# Mutations in a minibinder designed against toxin RelG

The target is the bacterial toxin RelG.

Target sequence: MAAYSIFLKESVRKDLESIPKSDLQRIMVRIGSLADDPRPTGCEKLSGQEKYRLRQGNYRIIYSIQDAELTIWVVKVGHRREVYRS

Starting minibinder sequence: MSKERREAWRGLIEFMNELFLEFIGSKDFEEAVDAAIEFLIYLLSNDPDINKKEILKQLDKLEKFIKKNKKASERFKEAYRKLKEALIKLIKQ

Co-folded model of the target and the binder:
Amino acid sequence: MAAYSIFLKESVRKDLESIPKSDLQRIMVRIGSLADDPRPTGCEKLSGQEKYRLRQGNYRIIYSIQDAELTIWVVKVGHRREVYRS
Amino acid sequence: MSKERREAWRGLIEFMNELFLEFIGSKDFEEAVDAAIEFLIYLLSNDPDINKKEILKQLDKLEKFIKKNKKASERFKEAYRKLKEALIKLIKQ
Repeated sequence: MAAYSIFLKESVRKDLESIPKSDLQRIMVRIGSLADDPRPTGCEKLSGQEKYRLRQGNYRIIYSIQDAELTIWVVKVGHRREVYRS
Repeated sequence: MSKERREAWRGLIEFMNELFLEFIGSKDFEEAVDAAIEFLIYLLSNDPDINKKEILKQLDKLEKFIKKNKKASERFKEAYRKLKEALIKLIKQ
């Protein structure tokens, strides 16, 4: 059974700095679960891209999947009202 | 980010991958995740010296977690060992 490796882009470090600890715990658990199920119920493939959006509370997790390499890259984490502010 | 901090960051992500794969849903899982979150906070900190004692405390908690989970794979134990080494190296700077 193949499990995916999860990496966070360096820019995501900044995204995470402002998130309260309790939300951060839930977000990281959600991200970690992608290793076993990279396309869970509730994920949304973004049009024309190899990127997906996943909800966790009031936050959105944007990630890409490289199935051939069994790799997931988390590229953005943001509050649902602020996901458009990079 | 320094080379040592980048190595610790990479080690943390690898450890979390293995933790989630092997222990998600287990009774002690949330305690191990909480320790990983403290490591994450330390690595994100602009003043990492503040949390050195907390990191050592959380490493001790993870040692106990591993002892309680005798079924932990060698893969998981190696990921922990690598993370511990990177964090200790970073703390000693």

All structures and outcomes described here are computed predictions, and none has been measured in the laboratory.

## M16->F + F29->Y + D60->E

The predicted affinity of the M16->F + F29->Y + D60->E variant, set against the starting design, comes out ahead. The starting design cannot be placed reliably on the target, whereas here F16, in the binder's first helix, rests against target M28. Binder Y29 in the second helix and E60 in the third make no consistent contact. An aromatic ring against methionine is a favorable nonpolar pairing, but the mutations arrive together and none can be credited alone. All are carried forward in the running best.

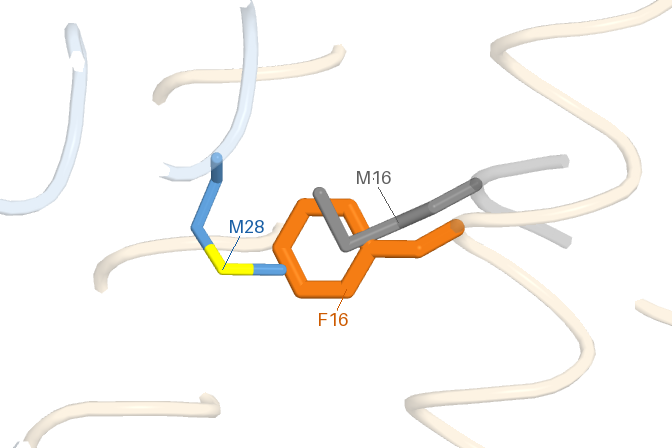
Binder mutation M16->F beside target M28, with the old side chain in gray, the new one in orange and the target in blue. These views use one predicted model apiece and draw its polar contacts as dashes; only those that persist from model to model count as bonds in the text.

## I13->N

Judged against the running best, I13->N confers greatly improved predicted binding. In the first helix, isoleucine touches only target L8. Asparagine lies against both F7 and L8 and forms a hydrogen bond to the L8 backbone. These residues belong to a target strand, and an amide can plausibly satisfy exposed backbone groups there as a hydrocarbon cannot. Binder R6 also gains a salt bridge to target E10, binder W9 reaches E10, and binder N17 meets target F7, although binder L40 leaves target M28. The mutation is retained.

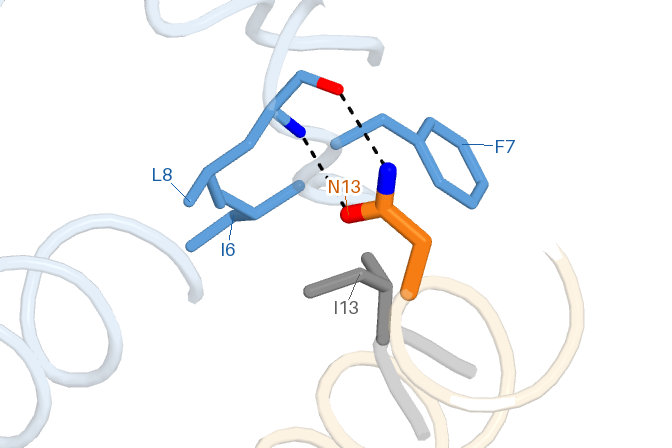
Binder mutation I13->N with target I6, F7 and L8.

## L40->A

The predicted effect of L40->A on affinity is strongly detrimental. From the binder's second helix, leucine reaches the nonpolar side chains of target L16 and L24. With alanine, no reliable binding pose is found. A methyl group is presumably too short to fill the space against these helical residues, and the running best keeps leucine.

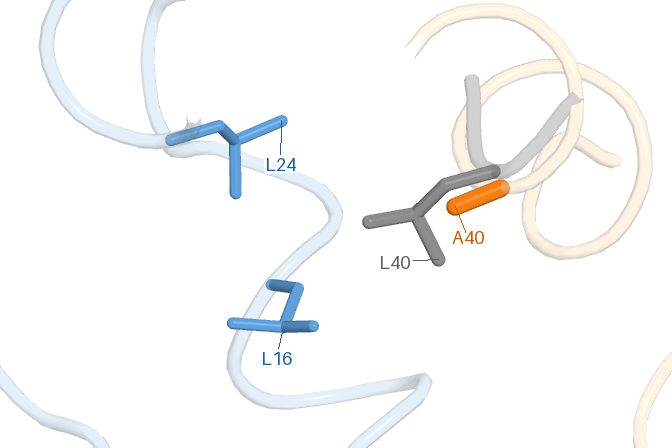
Binder mutation L40->A, laid onto the earlier design's pose, with target L16 and L24.

## W9->K

Against the target, the W9->K form is predicted to perform far worse than the running best. Tryptophan, in the first helix, covers target L8, E10 and R13, while the lysine variant has no dependable placement. Lysine could in principle pair with E10, but its flexible chain probably cannot replace the broad surface of the indole ring. Tryptophan stays.

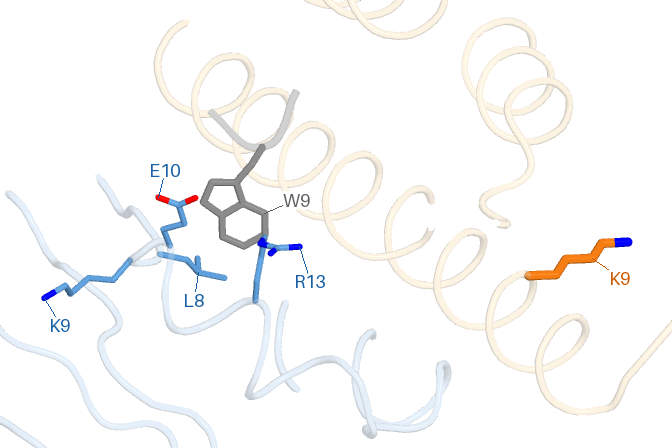
Binder mutation W9->K, laid onto the earlier design's pose, with target L8, K9, E10 and R13.

## L43->R

As a variant of the running best, L43->R is expected to be a much weaker binder. This second-helix leucine has no persistent contact with the target, yet arginine leaves the pose uncertain, so the contacts do not explain the result. Leucine may support the binder's own helical packing, which a long, charged side chain could disturb. The mutation is discarded.

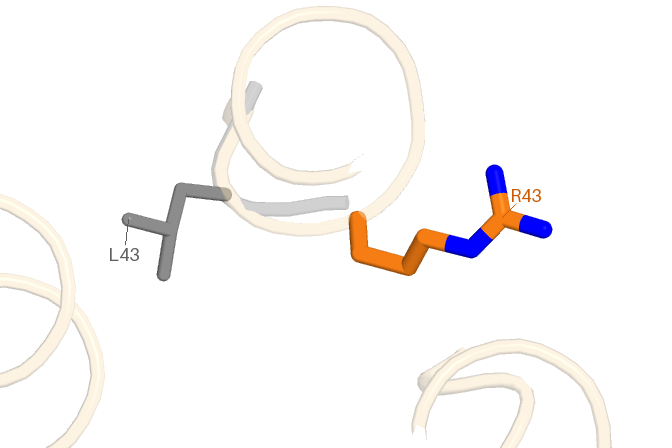
Binder mutation L43->R, laid onto the earlier design's pose, with no target residue close enough to be drawn.

## L40->Q

The modelled affinity conferred by L40->Q trails that of the running best by a wide margin. Glutamine touches target M28 in place of L16 and L24, and binder W9 loses its contacts with target L8 and E10. Glutamine has the reach that alanine lacks, but its polar amide appears ill suited to a leucine-lined surface. L40 is kept.

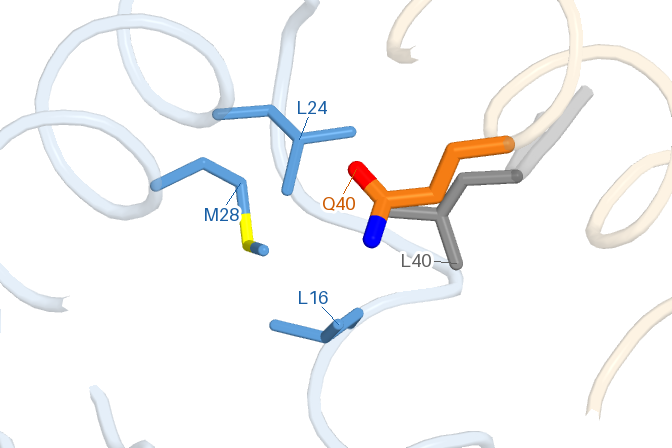
Binder mutation L40->Q with target L16, L24 and M28.

## L21->K

The predicted affinity of the L21->K variant, set against the running best, comes out ahead. Leucine at this first-helix position contacts only target A3. Lysine lies along A3 and Y4 and hydrogen-bonds to target S5, suggesting that the site suits a long chain that offers both nonpolar surface and a polar tip. In the second helix, binder E30 gains contact with target V29, and binder L40 regains target M28. This design becomes the running best.

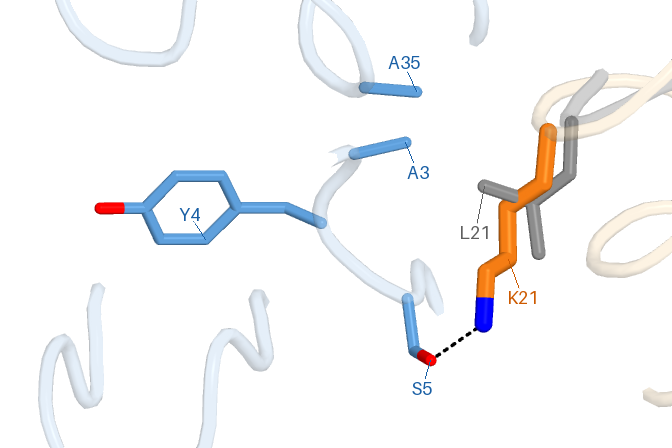
Binder mutation L21->K with target A3, Y4, S5 and A35.

## F20->Y

Judged against the running best, F20->Y confers sharply diminished predicted binding. Both rings sit in the first helix against target I6 and G32, and tyrosine adds a hydrogen bond to the backbone of target M28. Meanwhile, binder K21 exchanges its packing on target A3 for S5, and binder E30 loses target V29. The hydroxyl may crowd a close-fitting site or cost more to strip of water than its bond returns. An added hydrogen bond therefore need not help, and phenylalanine remains.

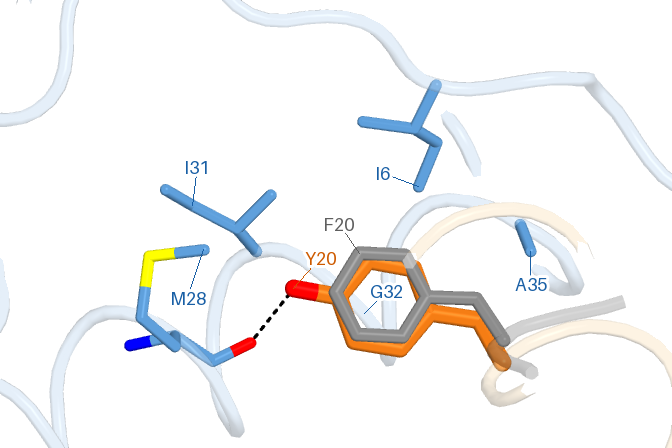
Binder mutation F20->Y with target I6, M28, I31, G32 and A35.

## L40->F

For L40->F, the computed effect on affinity is severely detrimental. Leucine in the running best contacts target L16 and M28. Phenylalanine keeps these and adds target L24, while binder K21 gains packing against target S5. The contacts alone do not account for the decline. Taken with alanine and glutamine, the result suggests that the site selects for leucine's size and branched shape as well as its hydrophobicity. The mutation is not adopted.

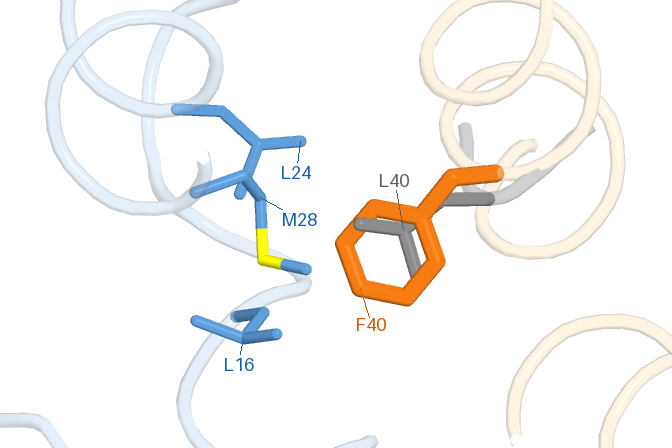
Binder mutation L40->F with target L16, L24 and M28.

## F20->Y + I24->V + E30->D

Against the target, the F20->Y + I24->V + E30->D form is expected to perform worse than the running best. Binder Y20 again keeps target I6 and G32 and bonds to the M28 backbone. In the loop after the first helix, I24 rests on target S33, whereas the shorter valine only grazes G32 and D36. Binder D30 lacks the contact that glutamate makes with target V29, and binder K21 loses target A3. Tyrosine is unfavorable alone and may be responsible here, but the contributions of the two shortened side chains cannot be separated. None of these mutations is kept.

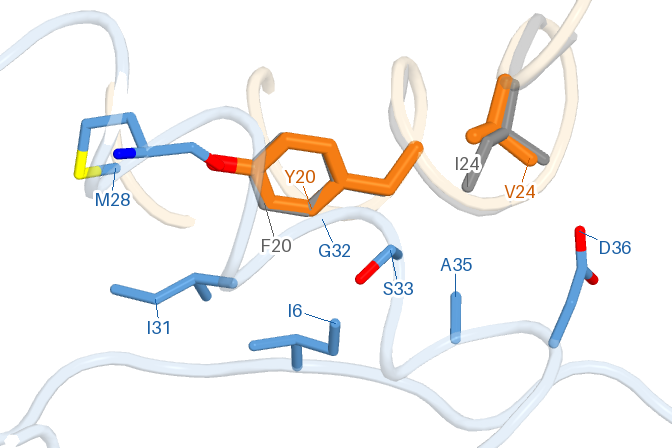
Binder mutations F20->Y and I24->V with target I6, M28, I31, G32, S33, A35 and D36.

## W9->R

As a variant of the running best, W9->R is predicted to be a far weaker binder. Tryptophan's contacts with target L8, E10 and R13 give way to an unresolved pose, as with lysine. Even arginine's flat guanidinium group does not substitute for the ring, and a positive charge near target R13 may add to the penalty in both variants. Tryptophan is again retained.

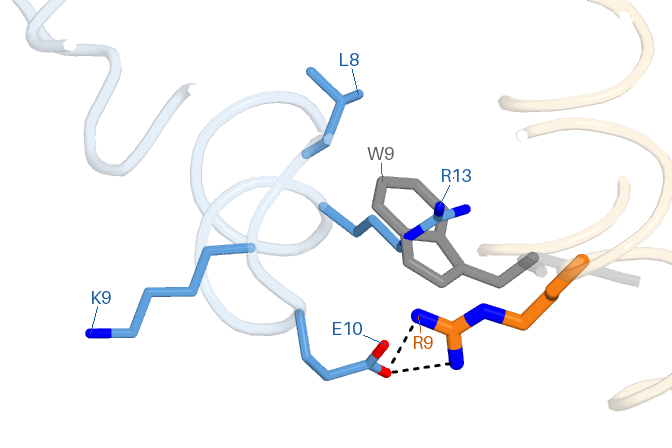
Binder mutation W9->R, laid onto the earlier design's pose, with target L8, K9, E10 and R13.

## F16->I

The predicted affinity conferred by F16->I roughly equals that of the running best. Isoleucine, like phenylalanine, lies against target M28. Binder F20, K21 and I24 gain packing on target I31, S5 and D36, respectively, while binder K21 loses target A3 and binder E30 loses target V29. Position 16 thus seems to need no aromatic ring for its nonpolar contact. With no clear advantage to isoleucine, F16 stays.

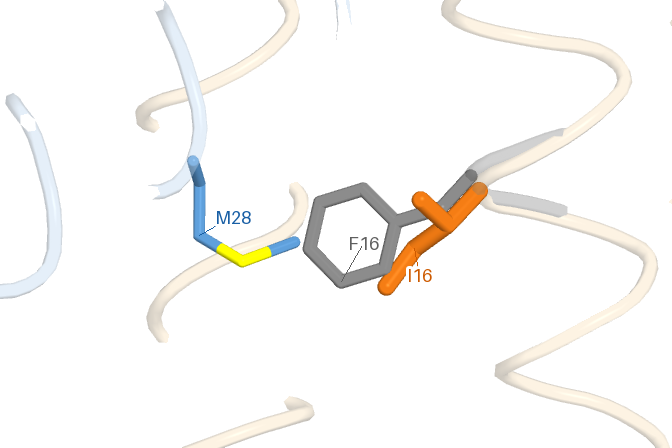
Binder mutation F16->I with target M28.

## N13->T

Set against the running best, the N13->T variant comes out behind in computed affinity. Asparagine contacts target F7 and L8 and bonds to the L8 backbone, whereas threonine makes no lasting contact. Binder W9, N17 and E30 also lose their packing on target L8, F7 and V29, respectively. Polarity alone is apparently insufficient: threonine, branched close to the backbone like the original isoleucine, probably cannot place a bonding group where the amide reaches. N13 is preserved.

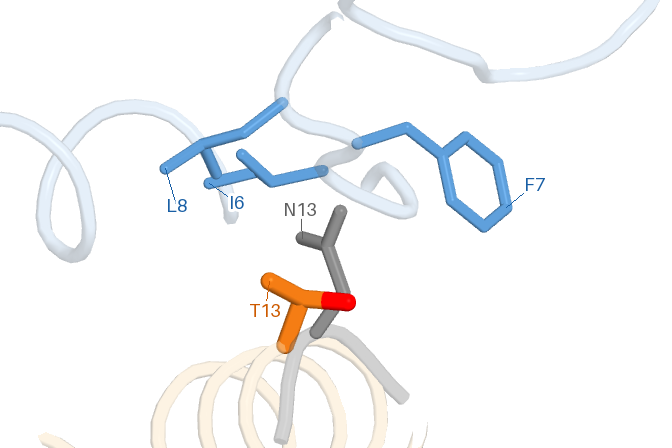
Binder mutation N13->T with target I6, F7 and L8.

## N17->S

Judged against the running best, N17->S confers improved binding in the prediction. Asparagine, in the first helix, touches target S5 and F7 and hydrogen-bonds to the backbone of target I6. Serine gives up S5 but keeps the F7 contact and the backbone bond. Binder F20 now reaches target I31, binder I24 reaches target D36, and binder Y29 bonds to the backbone of target V29. The smaller side chain may let the binder settle closer while still satisfying the strand. The mutation joins the running best.

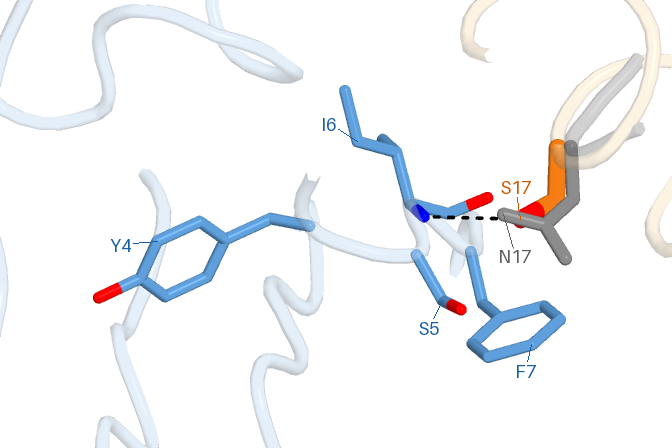
Binder mutation N17->S with target Y4, S5, I6 and F7.

## L40->Y

The expected effect of L40->Y on affinity is strongly detrimental. Leucine here contacts target L24 and M28, and tyrosine retains only M28. Binder R10 gains a salt bridge to target E10 and binder S17 gains packing on target I6, but binder N13 loses its packing on target F7 and L8, and S17 loses F7. The bulky ring plausibly shifts the binder enough to loosen the first helix's fit along the strand. As with phenylalanine, a larger side chain is poorly accommodated, and leucine remains.

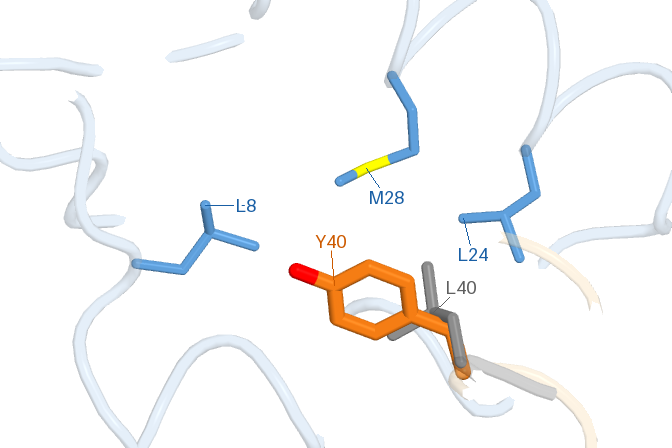
Binder mutation L40->Y with target L8, L24 and M28.

## E30->L

Against the target, the E30->L form is predicted to perform about on a par with the running best. Glutamate rests against target V29, which leucine only brushes. Binder W9 gains target E10 and binder L40 gains target L16, while binder F20 loses target I31, binder I24 loses target D36, and binder Y29 loses its bond to the V29 backbone. Added hydrophobicity seems to offer little at this probably peripheral position, and E30 is kept.

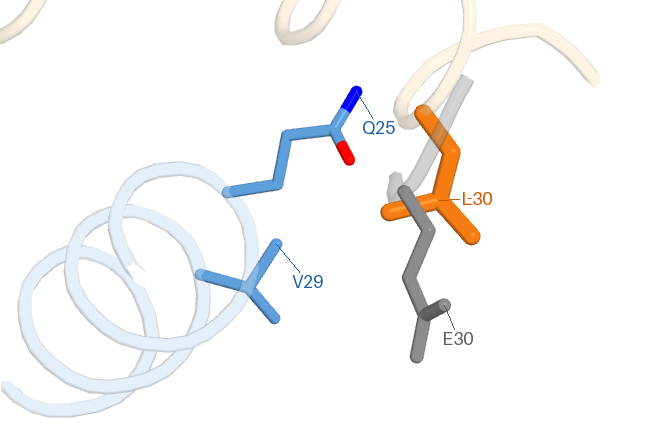
Binder mutation E30->L with target Q25 and V29.

## The final design and what RelG favors

The best design overall carries I13->N + M16->F + N17->S + L21->K + F29->Y + D60->E. It has a confidently modelled interface and is predicted to bind far better than the starting design.

Final sequence: MSKERREAWRGLNEFFSELFKEFIGSKDYEEAVDAAIEFLIYLLSNDPDINKKEILKQLEKLEKFIKKNKKASERFKEAYRKLKEALIKLIKQ

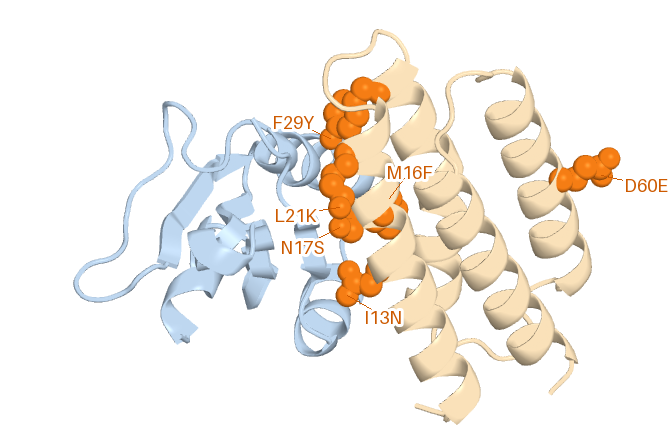
The final complex, with the target in pale blue, the binder in pale orange and side chains that differ from the start as orange spheres.

The predictions favor a binder that combines polar contacts along the target's strand with closely fitted nonpolar packing on its helices. Along the strand, the preferred binder side chains are an amide at 13 for the backbone of target L8, a small hydroxyl at 17 for the backbone of target I6, and a long lysine at 21 for target A3, Y4 and S5.

The nonpolar contacts favor binder W9 over target L8 and R13, binder F20 against target I6, I31 and G32, and binder L40 against target L24 and M28. Binder position 16 accepts phenylalanine or isoleucine beside target M28, and position 30 tolerates glutamate or leucine. The final model also has salt bridges from binder R6 to target E10 and from binder E38 to target K21, with binder V33, I37, I41 and L44 lining the target's helical surface, although no mutation tests these positions.

In the binder, the predictions argue against lysine or arginine at 9, isoleucine or threonine at 13, tyrosine at 20, and smaller, polar or aromatic replacements at 40. They also disfavor arginine at 43, even though the leucine there has no consistent contact with RelG.